Tuning a nanobody against a Saliniramus acetyltransferase

The starting design is a nanobody (VHH) that sets all three of its CDR loops against a GNAT family acetyltransferase from Saliniramus, covering a patch of strands and the helices and loops around them. The structures and binding effects described here are all computed, and would take experiments to confirm.

Target sequence: MSVIRPVRDGDAQDLFGLLTLCFAEYPGCFTDPHDDLPDLLRPASHAAENGIDFFVIEDDGGRVCASIAMDNPAPQTIEIHRLYVRPDCRGRGLARMLVDHVETRARAAGATRIILWSDTRFENAHALYEKRGYVRAPQARELGDVSGSVEWFFDKKL

Starting nanobody: QVQLVESGGGLVQAGGSLRLSCAASGYSINGYRMGWYRQAPGKERELVAGIIGGVDITYYADSVKGRFTISRDNAKNTVYLQMNSLKPEDTAVYYCAATDSRGLGKKYWGQGTQVTVSS

Numbering runs sequentially along each chain, with no antibody scheme. In CDR1, binder R33 forms salt bridges with target D71 and E79. In CDR2, binder V55, I57 and Y59 rest against a surface that includes target P73, I115 and F153. In CDR3, binder R102 pairs with target D36, and binder L104 lies near target H46. All three loops hydrogen bond to target R141. Each candidate is built on the current lead and compared with it, beginning with this design.

The first candidate is R to K at position 33. Besides its salt bridges, the arginine leans on target P73 and hydrogen bonds to target H81. The predicted effect is negative. Lysine keeps both salt bridges and the proline contact but loses the hydrogen bond. Charge alone seems insufficient here, perhaps because arginine's broad guanidinium group can serve more partners than a single amine.

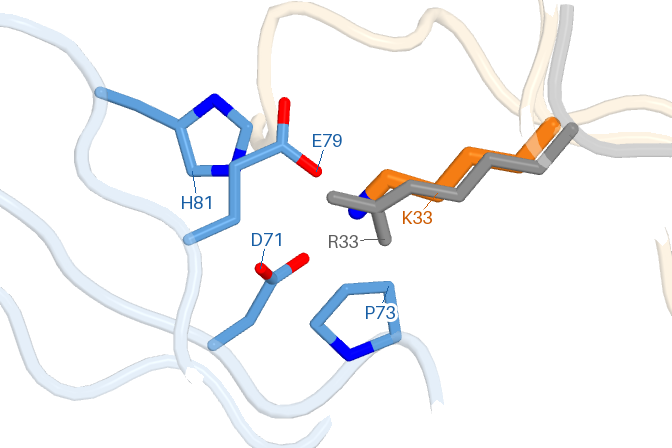
R to K at position 33, with the old side chain in gray, the new one in orange, and target D71, P73, E79 and H81 in blue. Here and below, any dashes link polar atoms that lie close in one sampled model; some don't hold up in repeat predictions, and the text doesn't count them.

Next comes G to D at position 53 in CDR2, where the glycine has a backbone hydrogen bond with target R141. This has a negative predicted effect. A salt bridge to R141 replaces that bond, and binder G54 gains a backbone hydrogen bond to target Q139. The new pairing may not repay the cost of stripping water from a carboxylate and giving up glycine's flexibility.

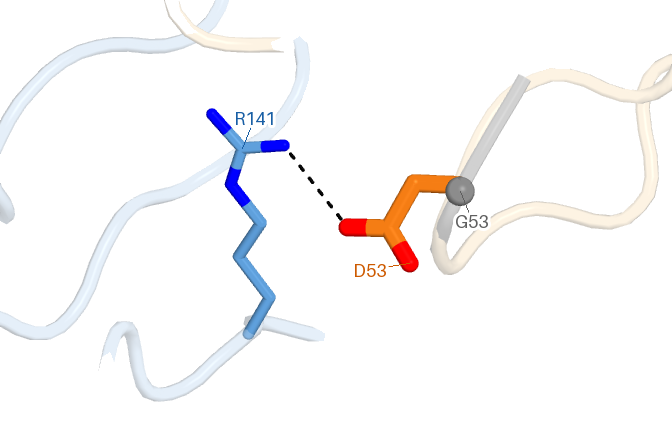
G to D at position 53, beside target R141.

In CDR3, G to H at position 103 replaces a glycine that only grazes target I52, D71 and H81. The predicted effect is roughly neutral, and the mutation is not kept. Histidine lies against target D36 and hydrogen bonds to its backbone. Binder N30 gains contact with target R141, while the backbone hydrogen bond of binder R102 moves from target H81 to R82. The added contacts bring no evident net benefit.

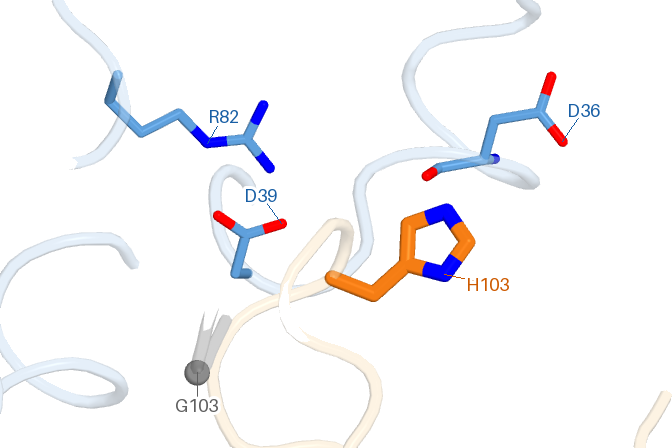
G to H at position 103 near target D36, D39 and R82, with the old binder laid onto the new pose.

Y to T at position 59 removes a CDR2 ring that covers target P73, A74 and P75, along with a hydrogen bond to the P73 backbone. The prediction is essentially unchanged, so the current lead stays. Threonine hardly reaches those residues, which suggests that the tyrosine gives less overall than its contacts imply.

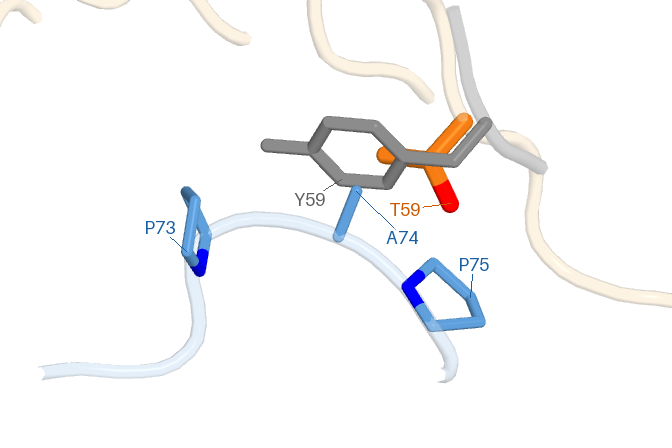
Y to T at position 59, with target P73, A74 and P75.

Y to F at position 59 changes the same tyrosine, removing only the hydroxyl from its contact with that target loop. Here the predicted effect is positive, and F59 enters the current lead. The ring stays against target A74 and P75. Elsewhere, binder V55, R102 and L104 lose interactions with target W117, H81 and R82, respectively. One reading of both substitutions is that the ring helps while a partly buried hydroxyl at its tip carries a cost. Threonine would shed benefit and cost together, and phenylalanine only the cost.

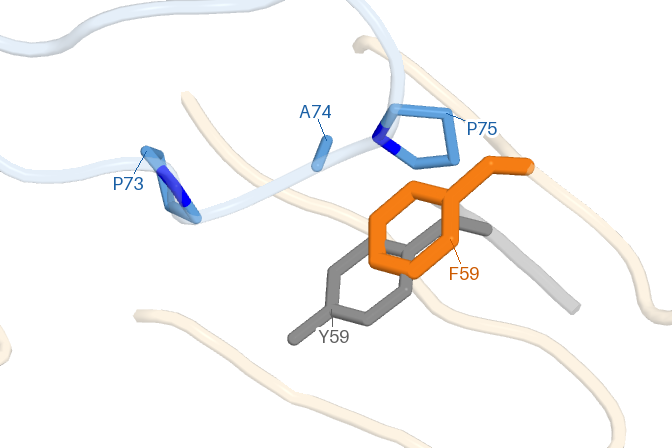
Y to F at position 59, against target P73, A74 and P75.

The next mutation is L to V at position 104, in CDR3. In the current lead this leucine makes only glancing contact with target D39 and H46. The predicted effect comes out negative. Valine nestles against target I52, H81 and R82 and has a backbone hydrogen bond to H46, so the contacts do not explain the result. Possibly a side chain branched so close to the backbone suits this loop less well.

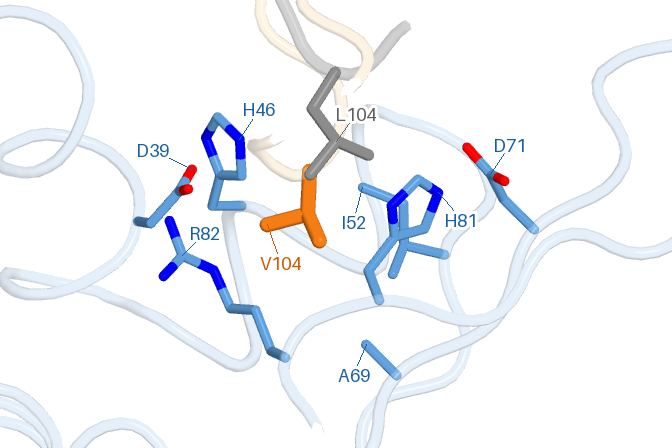
L to V at position 104, among target residues including D39, H46, I52, H81 and R82.

In CDR1, Y to Q at position 32 exchanges an aromatic residue that just brushes target R141. The predicted effect is positive, and the current lead now carries Q32 with F59. Glutamine touches R141 just as lightly, so no new contact accounts for the gain. A smaller polar side chain might let the loop settle more comfortably.

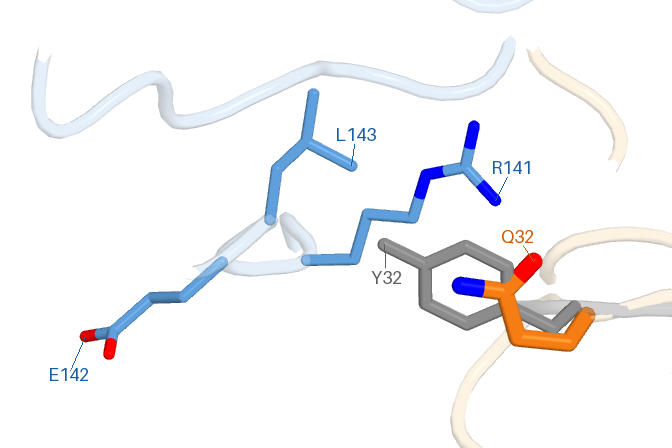
Y to Q at position 32, near target R141, E142 and L143.

One candidate combines I to T at position 57 with G to S at position 105. The CDR2 isoleucine rests on target R113 and I115, while the CDR3 glycine skims target N50. Together they have a negative predicted effect. Threonine touches and hydrogen bonds to R113 but leaves I115. Serine touches and hydrogen bonds to target H46, which loses its bond with the backbone of binder L104. Either the lost nonpolar contact or the exchanged hydrogen bond could be responsible.

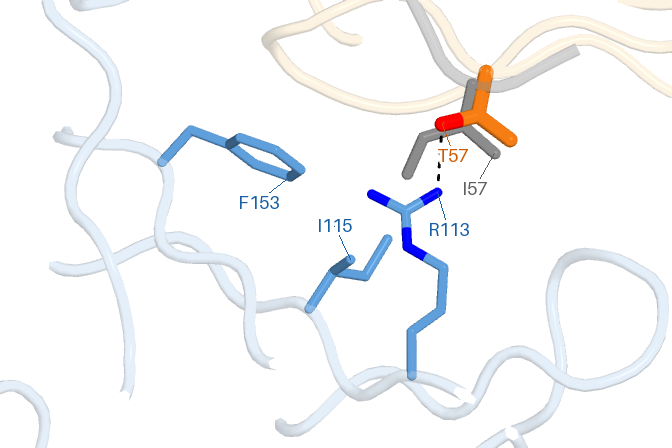
I to T at position 57, with target R113, I115 and F153.

Another pair is I to F at position 52 and F to Y at position 59, both in CDR2. Binder I52 sits against target P73 and I115, and binder F59 against target A74 and P75. The predicted effect is negative. The new F52 extends its contacts to target A74 and T77, Y59 keeps the same neighbours, and target F153 passes from binder V55 to binder I57. Restoring the hydroxyl plausibly hurts, given the earlier comparison at position 59, but the effect of F52 cannot be separated out.

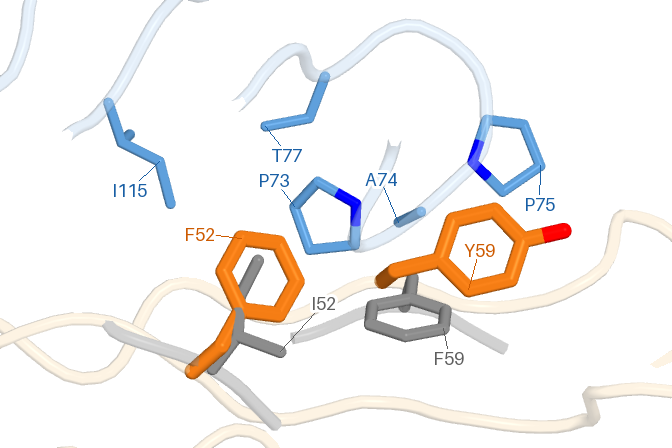
I to F at position 52 and F to Y at position 59, with target P73, A74, P75, T77 and I115.

R to T at position 33 replaces the arginine that, in the current lead, bridges to target D71 and E79 and leans on target P73. The predicted effect is strongly negative. Threonine finds no lasting contact with the target, although binder Q32 picks up a hydrogen bond to target R141. A short, neutral side chain presumably leaves the two acids without their partner.

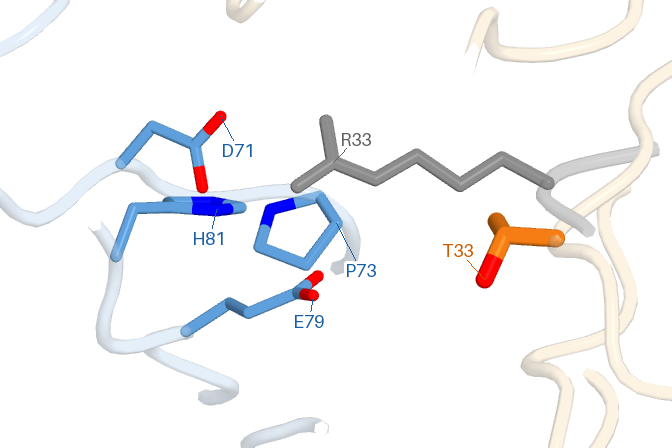
R to T at position 33, facing target D71, P73, E79 and H81.

R to D at position 33 reverses the charge of that same arginine beside target D71, P73 and E79. Its predicted effect is negative. Aspartate puts a like charge near E79, and binder R102 gains contact with target D145. Lost salt bridges and repulsion are the likely causes, though the contacts do not clearly explain why the drop is smaller than with threonine.

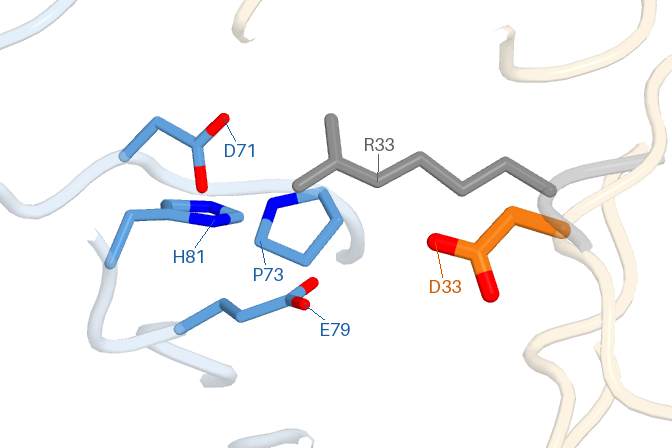
R to D at position 33, facing target D71, P73, E79 and H81.

G to R at position 31 comes together with R to Y at position 33. The glycine has a backbone hydrogen bond to target R141, and the original arginine engages target D71, P73 and E79. The result is a large negative predicted effect. The nanobody cannot be placed reliably, so no new contacts can be trusted. Losing R33 is a reasonable suspect, but position 31 may contribute too.

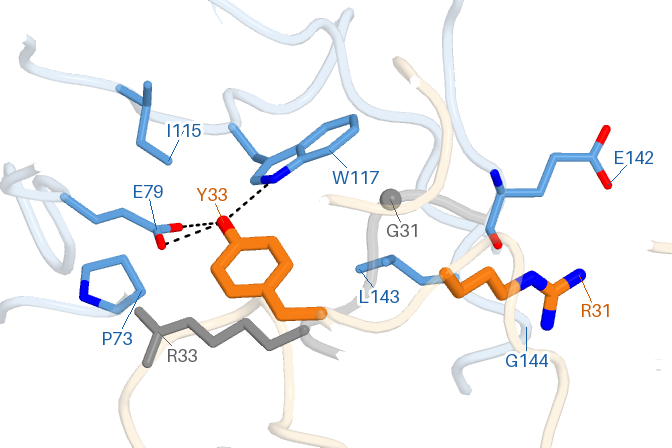
G to R at position 31 and R to Y at position 33, with target residues including P73, E79, I115, W117 and L143.

The next candidate has G to P at position 31 and G to I at position 54. The first glycine bonds through its backbone to target R141, and the second, in CDR2, lightly touches target W117 and F153. The predicted effect is sharply negative. Proline keeps the bond and presses against R141, while isoleucine meets target W117, Q139 and R141. The whole pose shifts: binder L47, I57 and F59 gain target A74, F153 and T77, respectively, while binder I52 leaves target P73 and F59 leaves target P75. One or both glycines may provide room or flexibility that the earlier seating needs.

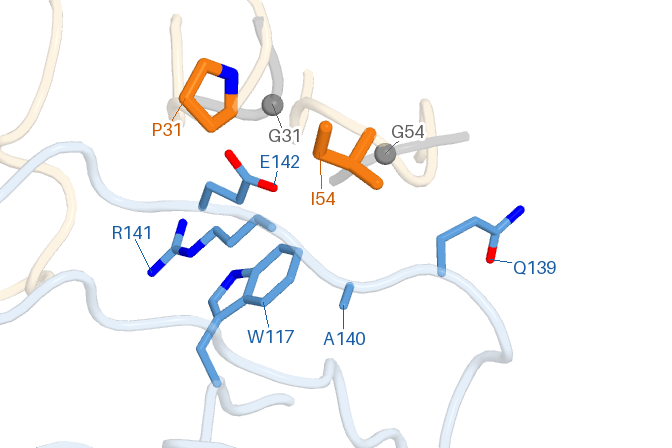
G to P at position 31 and G to I at position 54 near target W117, Q139 and R141, with the old binder laid onto the new pose.

N to T at position 30 is paired with G to P at position 103. Both old residues make only faint contact, the CDR1 asparagine with target A140 and R141, and the CDR3 glycine with target I52. The predicted effect is positive, so T30 and P103 join the current lead. Threonine settles against R141, and proline against target P38 and D39. Closer packing at either site could help, and proline may also steady CDR3, but neither mutation can take the credit alone.

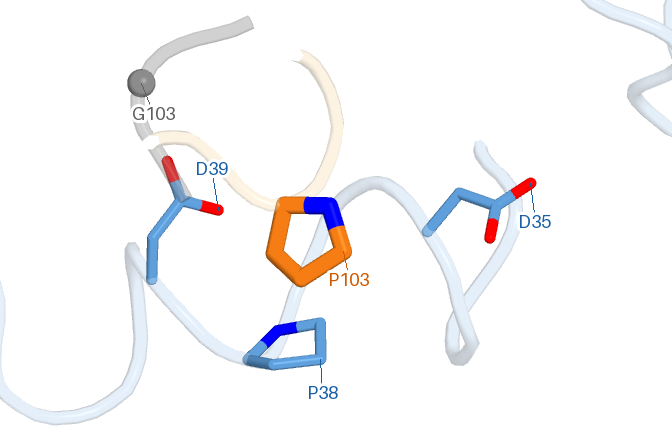
G to P at position 103 near target D35, P38 and D39, with the old binder laid onto the new pose.

Back in CDR2, I to T at position 57 accompanies F to T at position 59. The isoleucine lies on target R113 and I115, and the phenylalanine on target A74 and P75. For this pair the predicted effect is negative. T57 hydrogen bonds to R113 but gives up the packing, while T59 still reaches A74 and P75. This surface probably prefers larger nonpolar side chains, although the share of each position is unknown.

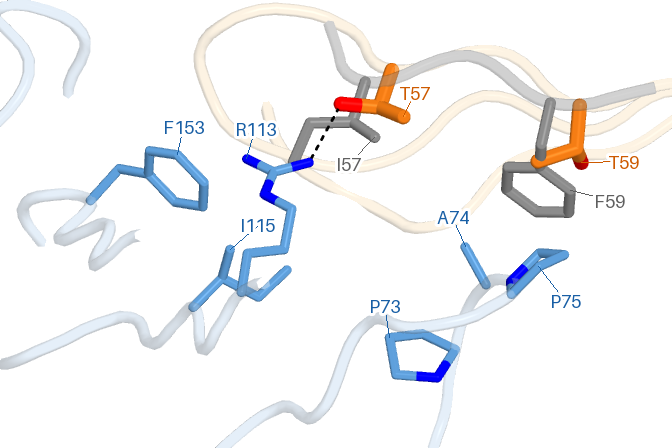
I to T at position 57 and F to T at position 59, with target P73, A74, P75, R113, I115 and F153.

Q to Y at position 32 and P to G at position 103 restore two starting residues. The glutamine grazes target R141 and L143, and the proline rests on target P38 and D39. The predicted effect is heavily negative. Tyrosine scarcely meets R141, and glycine trades the proline's packing for faint contact with target H46, I52 and H81. This supports keeping Q32 and P103, without showing which matters more.

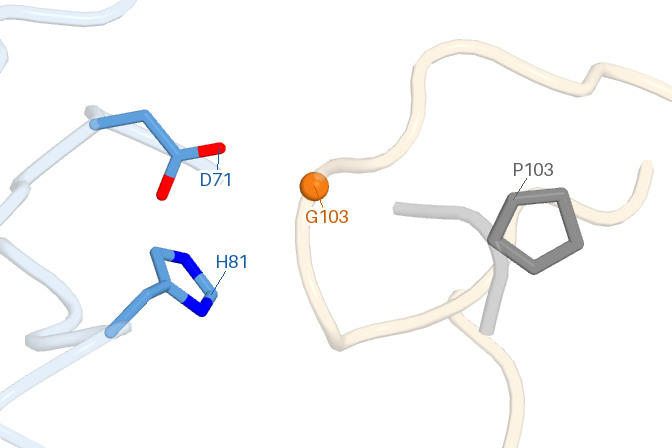
P to G at position 103 near target D71 and H81, with the old binder laid onto the new pose.

The best design overall carries N to T at position 30, Y to Q at position 32, Y to F at position 59 and G to P at position 103. It is predicted to be far better than the start, and its interface is modelled with confidence.

Final nanobody: QVQLVESGGGLVQAGGSLRLSCAASGYSITGQRMGWYRQAPGKERELVAGIIGGVDITFYADSVKGRFTISRDNAKNTVYLQMNSLKPEDTAVYYCAATDSRPLGKKYWGQGTQVTVSS

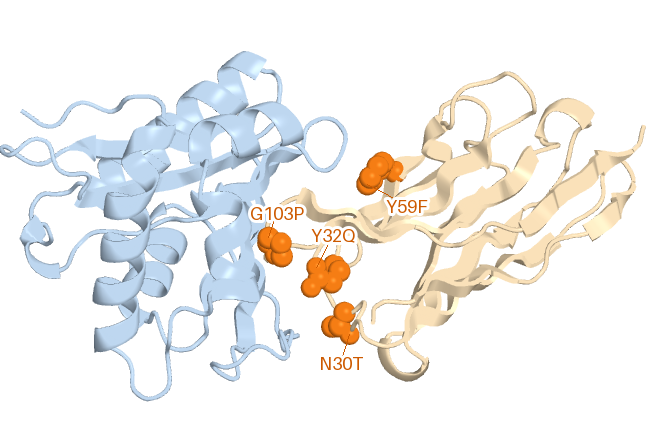
The final complex, with the target in pale blue, the binder in pale orange and the side chains that differ from the start as orange spheres.

For this target, the predictions most clearly favor arginine at binder position 33, where it pairs with target D71 and E79 and hydrogen bonds to target H81. Even lysine falls short. Binder R102 also meets acids, target D36 and D145, though it is never varied. In CDR2 the predictions favor a nonpolar face, with binder I52 on target P73, V55 on target F153, I57 on target R113 and I115, and F59 on target A74 and P75.

Around target R141, the favored design uses packing from binder T30 and hydrogen bonds from binder S101 and the G31 backbone, with glutamine preferred to tyrosine at position 32. In CDR3 it places proline at position 103 against target P38 and D39, and keeps leucine over valine at position 104. The predictions discourage replacing binder R33, putting aspartate at position 53, swapping both I57 and F59 for threonine, or filling in both glycines at positions 31 and 54, even when such changes add an attractive new contact.